# Side-chain substitutions in a minibinder against an isochorismatase family protein

A helical proline, lying between a glutamine and a tyrosine, marked the binding site on the target, an isochorismatase family protein from Alteromonadaceae. The starting design was a helical minibinder of 69 residues.

Target sequence: MLIEHIKPQTTQVLMVDIQQKLFSTMHNNQAMLRRCITLLETAQLFEMPITGVEQYPKGLGETHELLQPYVQRNFTKTAFSAFAEAELVSHLDQIRTDTAKPNLLLLGAESHVCLYQTAIDALAANYQVTIAWDATASRYESDRELAKQQLIAAGCHLLSVEMLVFGWLKDAKHEHFKAVSNLLKAH

Starting binder sequence: SDFSLLDLFDDDDEELRRIFLRFFKDFRDNYDKYVKKHPGLSYKEVFRAFKSFKSQFLLQFRTYVKENQ

Modelled complex:
């Protein structure tokens, strides 16, 4: 069973900087994209809040077109950490308090830059932080591996998309089991 | 389920994807305008609006595809 605070009822999703120009430079980006779609489609089935953020979209483009349909609210930033953007922080805090969702589930890029700094700041803001690790990417896998070690040490929960979605289902009899199974077959 | 967004995004039908993204853009513009005009909405109210706008866009897209096959 998942740690109690990682369940859909206590979790909100933040997608960090999966923007077209940045995404095209990421290591293993097609596999990462499939993980993102599986995660976000499942989060939508479980009616979880999904927030997006974009780094300087004038330069890096918009959120990837295949992921945009899942984003309920979108924000922009020029800082690397999403938590430097006051309007975004206020939005996440409102969700945390109004719907009792203190766990922040992260996906995005780059694992060692914006995602990393966002996760550290989220911990400092007293969120529980979960990261869908195979829905993250960096230009170089070596940077991503170092970020993984540091994020675990900082107290983040790093899980695969499959660990998350099966943990939310819990049982093959779940009403969403067939839909999620089909997503995983294409995974 | 009946329709999967993942099936659409597997590059099996580039024209279908282009049509979907056109309908999505209309939904996105209308939804974003709604949210901007109602800054006092709670998260739950915003979420309900998102579901409503998205359901309408998906229905319109499916209808268009059936009528133009």
């Amino acid at each position: 069973m998942l740690i109690e605070h990682i369940k859909p009822q206590t979790t909100q999703v933040l997608m960090v900087d999966i923007q077209q120009k940045l995404f095209s430079t990421m290591h293993n980006n097609q596999a990462m994209l499939r993980r993102c779609i599986t995660l976000l489609e499942t989060a939508q089935l479980f009616e979880m809040p999904i927030t997006g953020v974009e780094q300087y979209p004038k330069g890096l483009g918009e959120t990837h077109e295949l992921l945009q349909p899942y984003v309920q609210r979108n924000f922009t930033k020029t800082a690397f950490s999403a938590f430097a953007e006051a309007e975004l922080v206020s939005h996440l805090d409102q969700i945390r308090t109004d719907t009792a969702k203190p766990n922040l589930l992260l996906l995005g890029a780059e694992s060692h830059v914006c995602l990393y700094q966002t996760a550290i700041d989220a911990l400092a803001a007293n969120y529980q932080v979960t990261i869908a690790w195979d829905a993250t990417a960096s230009r170089y896998e070596s940077d991503r591996e170092l970020a993984k070690q540091q994020l675990i040490a900082a107290g983040c929960h790093l899980l695969s998309v499959e660990m998350l979605v099966f943990g939310w289902l819990k049982d093959a009899k779940h009403e969403h089991f067939k839909a999620v199974s089909n997503l995983l077959k294409a995974h | 389920s009946d329709f999967s967004l993942l099936d659409l995004f597997d590059d099996d039908d580039e024209e279908l994807r282009r049509i979907f993204l056109r309908f999505f853009k209309d939904f996105r513009d209308n939804y974003d305008k709604y949210v901007k005009k109602h800054p006092g909405l709670s998260y739950k109210e915003v979420f309900r609006a998102f579901k409503s706008f998205k359901s309408q866009f998906l229905l319109q897209f499916r209808t268009y595809v059936k009528e133009n096959q």

The binder's first helix lay against target I37, L66 and L183, its second crossed the proline, target P69, and its third reached target Q44, E47 and Q72. All structures and binding effects described here were computed rather than measured, and remain predictions however plausible they seem. Each candidate was made from the baseline, the best design up to that point, and compared with it.

## F9I/R28D

Predicted affinity fell sharply with F9I/R28D. In the baseline, binder F9 rested against target L66, and binder R28 donated a hydrogen bond to the backbone of target V71. The candidate could not be placed reliably on the target. Aspartate cannot replace arginine as a donor, a possible cause, but the substitutions' effects were not separated.

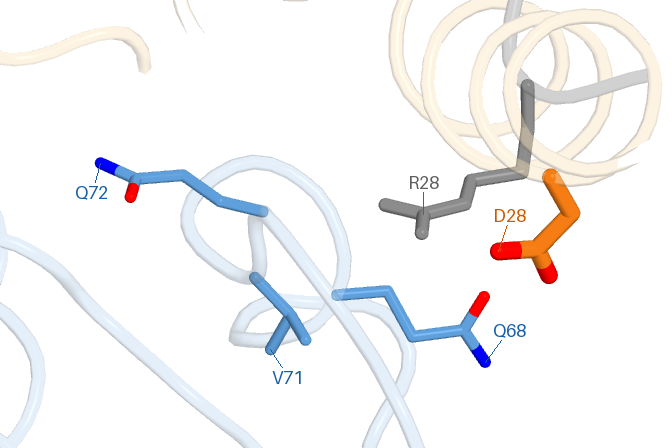
R28D is overlaid on the earlier design's pose near target Q68, V71 and Q72, with the old side chain gray, the new one orange and target residues blue. In every panel, a dashed line is a polar contact in that particular model; some don't hold up in repeat predictions, and the text doesn't count them.

## F9A

F9A left predicted affinity about the same and was not kept. The alanine only grazed target L66 and the nearby helix, while binder L8 came to rest against L66, perhaps compensating for the missing ring.

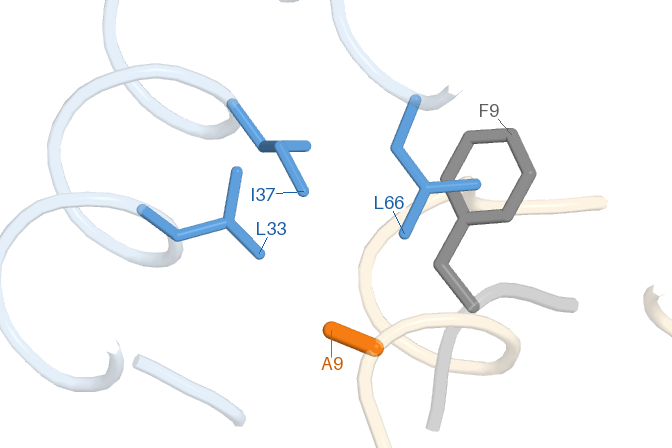
F9A is shown with target L33, I37 and L66.

## R28M/K54Q

With R28M/K54Q, predicted affinity fell. Binder R28 had hydrogen-bonded to the backbone of target V71, and binder K54 to target Q44 and the P69 backbone. The candidate's position was too uncertain to tell what replaced these bonds.

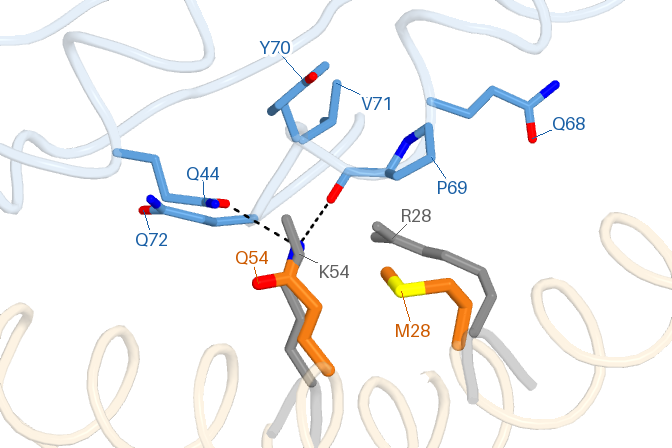
R28M and K54Q are shown with target Q44 and Q68 through Q72.

## L21V

L21V made little difference to predicted affinity, so leucine stayed. Both side chains leaned on target E65, suggesting that this contact did not need leucine's extra length.

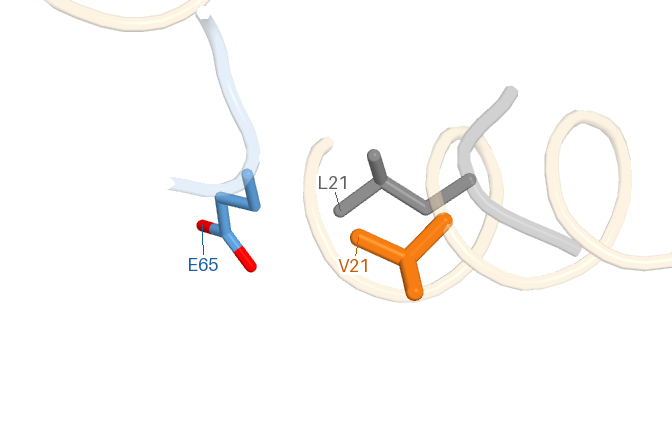
L21V appears beside target E65.

## K54Q

Predicted affinity held steady with K54Q alone, and the baseline was retained. Glutamine preserved the hydrogen bond to target Q44 but lost the one to the P69 backbone. That bond therefore seemed dispensable, and R28M became the likelier cause of the decline with R28M/K54Q.

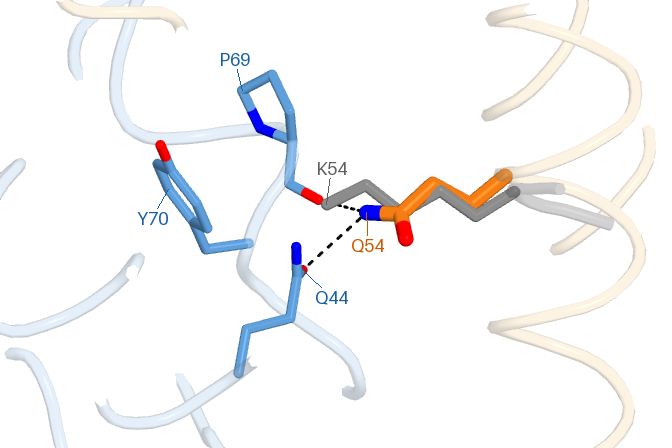
K54Q is drawn with target Q44, P69 and Y70.

## L5Y/Y31W

L5Y/Y31W lowered predicted affinity. Binder Y5 covered target P69 as well as Y70, and binder W31 kept the hydrogen bond to the backbone of target Q72. However, binder D10 lost its salt bridge to target R34, and binder R28 exchanged its bond to the target V71 backbone for one to Q68. The larger rings may have shifted the fit, though neither could be blamed alone.

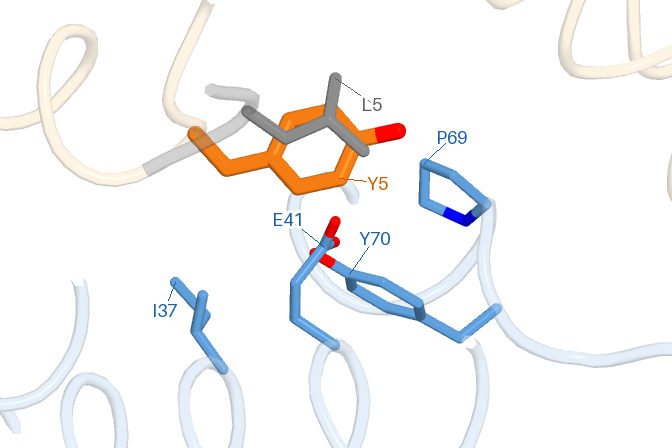
L5Y is shown among target I37, E41, P69 and Y70.

## F24S

Predicted affinity rose sharply with F24S, which became the baseline. On the second helix, binder F24 had pressed against target Q68 and P69, whereas serine scarcely reached P69. Binder F27 now settled on that proline, and binder R28 gained a hydrogen bond to the backbone of target Q68. On the first helix, L5 moved from target Y70 to I37, while L6 lost contact with target I37 and F9 with target L66. The bulky ring had probably kept its neighbours from a better fit.

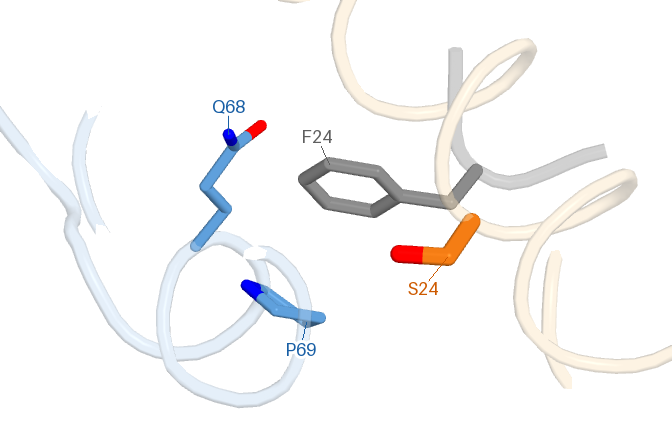
F24S appears beside target Q68 and P69.

## F20Y/V46L

F20Y/V46L raised predicted affinity, and both substitutions were carried forward. Binder F20 had lain on target P69, while the tyrosine only brushed L66 and P69. On the third helix, binder L46 met target R73 just as valine had. Leucine generally suits helices better than valine, but the contacts did not explain the gain or assign it to either substitution.

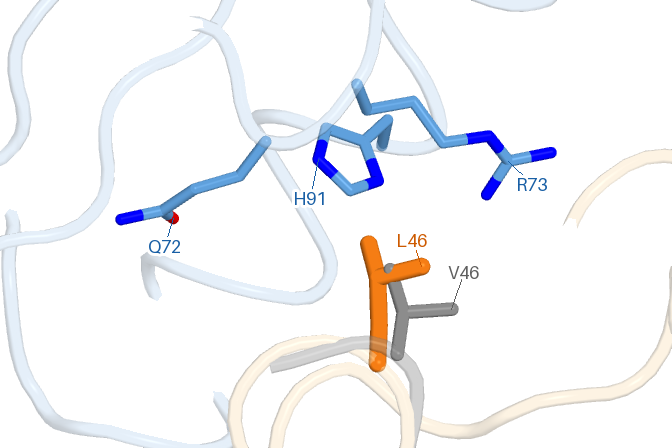
V46L is drawn with target Q72, R73 and H91.

## L6I/Y43S

A fall in predicted affinity followed L6I/Y43S. Binder I6 maintained leucine's contacts with target L183 and A186. Binder Y43 had nestled against target P49, I95 and T99 and hydrogen-bonded to Q72, but serine made only glancing contact with I95. Losing the tyrosine was the likelier cause, although it was not tested alone.

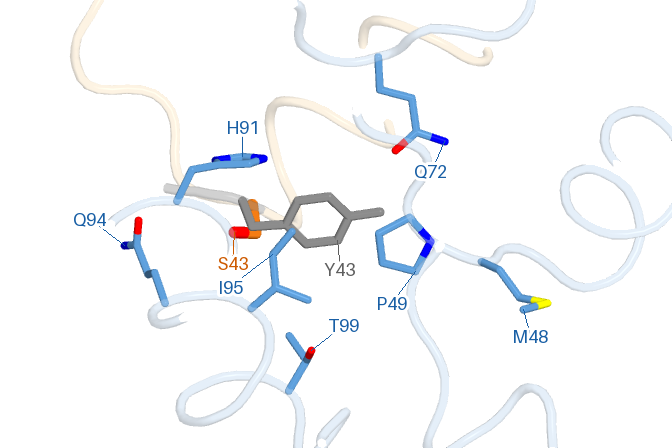
Y43S is shown with target residues including P49, Q72, I95 and T99.

## S24N

With S24N, predicted affinity dropped. Serine had hardly touched target E65 and P69, whereas asparagine hydrogen-bonded to the E65 backbone and sat against P69. Binder K54 meanwhile lost its packing against that proline. Since serine also outperformed phenylalanine, small size appeared to matter more here than direct contact.

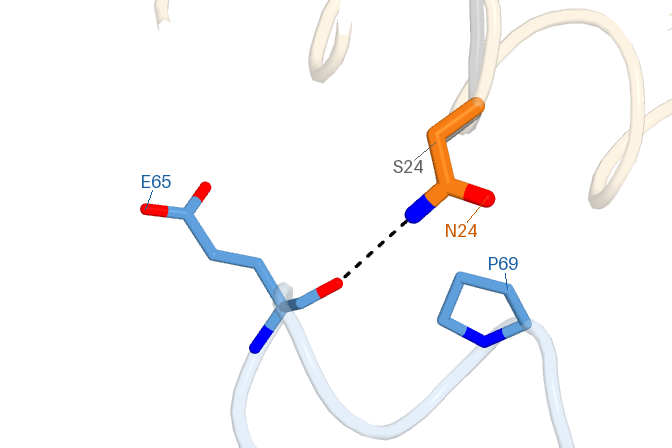
S24N appears beside target E65 and P69.

## Y34F

Y34F left predicted affinity essentially unchanged and was not adopted. Neither ring made lasting contact with the target, so the hydroxyl seemed unimportant to the interface. Binder L5 lost contact with target E41 at no evident cost.

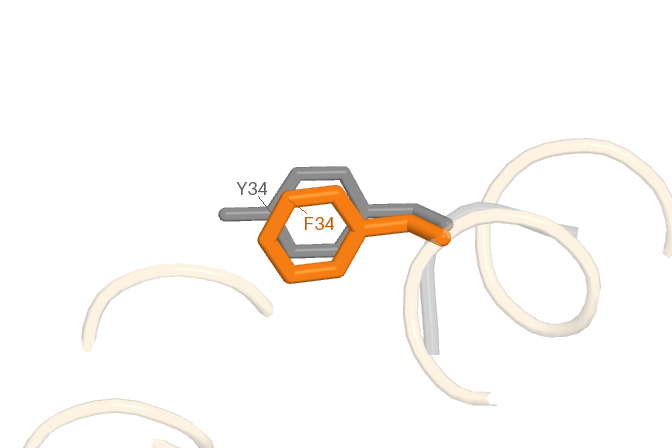
Y34F is shown alone, with no target residue close enough to draw.

## F50S

Predicted affinity fell steeply with F50S. Binder F50 had spanned target Y70, V71 and Q72, but serine reached only Q72. Binder Y43 also lost its bond to target Q72 and its contact with I95. A new salt bridge between binder K54 and target E41 did not make up the loss, suggesting that the ring helped seat the third helix.

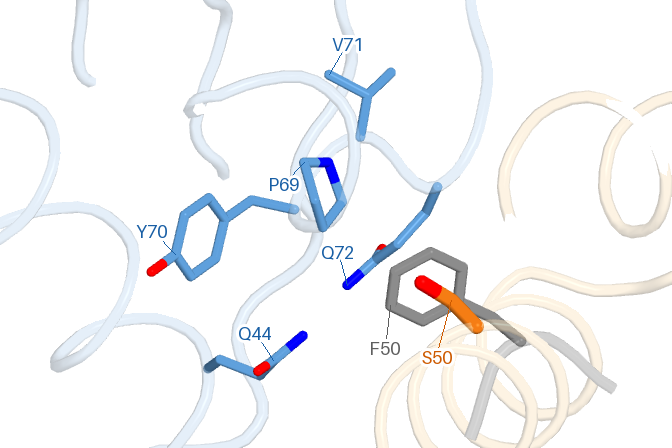
F50S is drawn with target Q44 and P69 through Q72.

## F27L/L46M

F27L/L46M brought a large fall in predicted affinity. Binder L27 still lay on target P69, but binder M46 did not sustain leucine's contact with target R73, and binder R28 no longer packed against target Q68. Aromatic rings stack well on proline, and methionine is more flexible than leucine, so either substitution could have contributed.

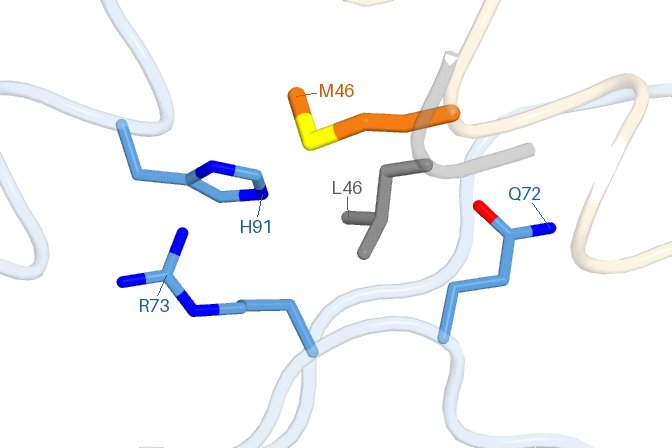
L46M is shown with target Q72, R73 and H91.

## Y20T

With Y20T, predicted affinity dropped far below the baseline. Tyrosine had only skimmed target L66 and P69, and threonine made no stable contact. Packing was also lost between binder L5 and target E41, and between binder K54 and target P69. These changes hardly explained so large an effect, though β-branched threonine may have weakened the second helix.

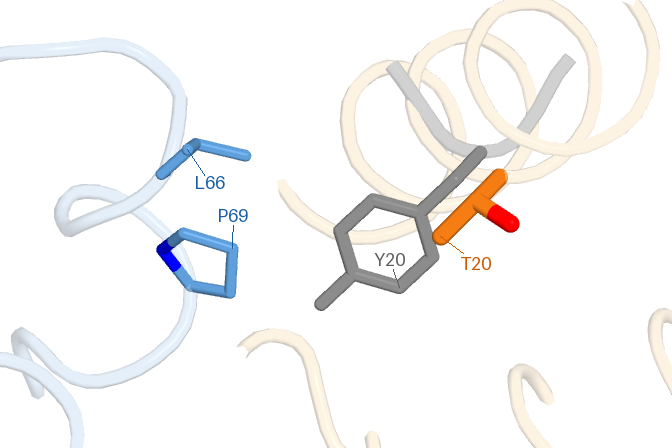
Y20T appears with target L66 and P69.

## R28W

R28W greatly reduced predicted affinity. Tryptophan lay against target Q68, V71 and N74 but lacked arginine's hydrogen bonds to the Q68 and V71 backbone. Neither this packing nor a new salt bridge from binder K25 to target E62 compensated, implying that the site favored a long, flexible hydrogen-bond donor.

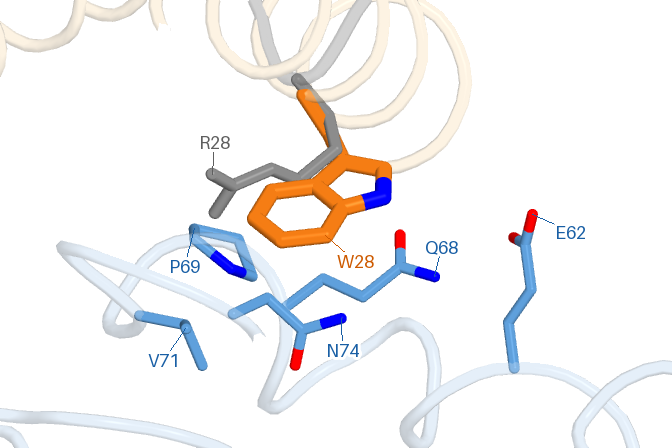
R28W is drawn with target E62, Q68, P69, V71 and N74.

## L5I

Predicted affinity rose with L5I, and the substitution was kept. Isoleucine contacted target I37 and E41, as leucine had. Its different branching may have fitted that helical surface better, but the contacts did not show why.

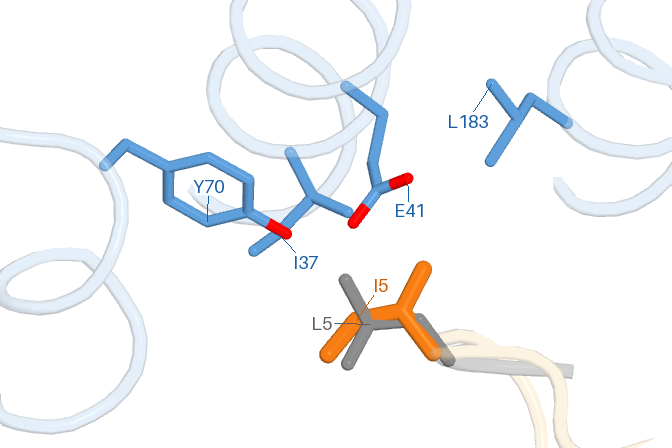
L5I is shown among target I37, E41, Y70 and L183.

## L5I/F20Y/F24S/V46L

The best design combined L5I/F20Y/F24S/V46L. Its predicted affinity was far above that of the starting design, and its interface was modelled with confidence.

Final binder sequence: SDFSILDLFDDDDEELRRIYLRFSKDFRDNYDKYVKKHPGLSYKELFRAFKSFKSQFLLQFRTYVKENQ

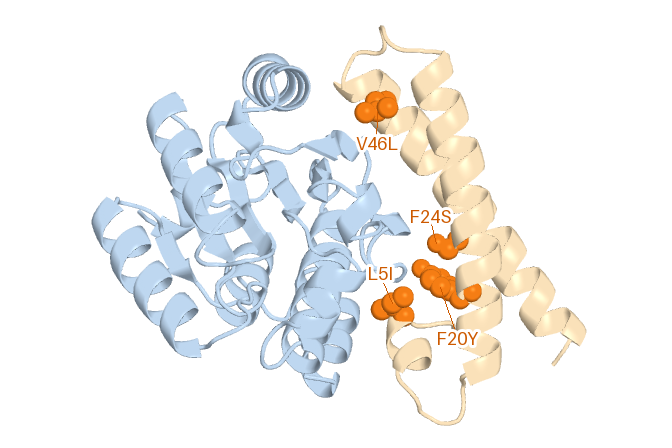
The whole final complex is shown with the target pale blue, the binder pale orange and the side chains that differ from the start as orange spheres.

## What the predictions favored

The predictions favored a binder fitted closely around target Q68 through Q72. On the binder's second helix, that meant arginine at 28 to bond with the target backbone and a small serine at 24, apparently making room for binder F27 on target P69. On the third helix, it meant an aromatic ring at 50. Binder Y43 against target P49, I95 and T99 also appeared useful, as did binder L46 against target R73, although these positions and 27 were changed only in pairs. Isoleucine was preferred to leucine at binder position 5, and tyrosine strongly to threonine at 20.

Binder positions 9, 21, 34 and 54 tolerated the single substitutions tried. The predictions argued against replacing binder R28, enlarging S24, or trading the rings at 20, 50 and probably 43 for small polar side chains.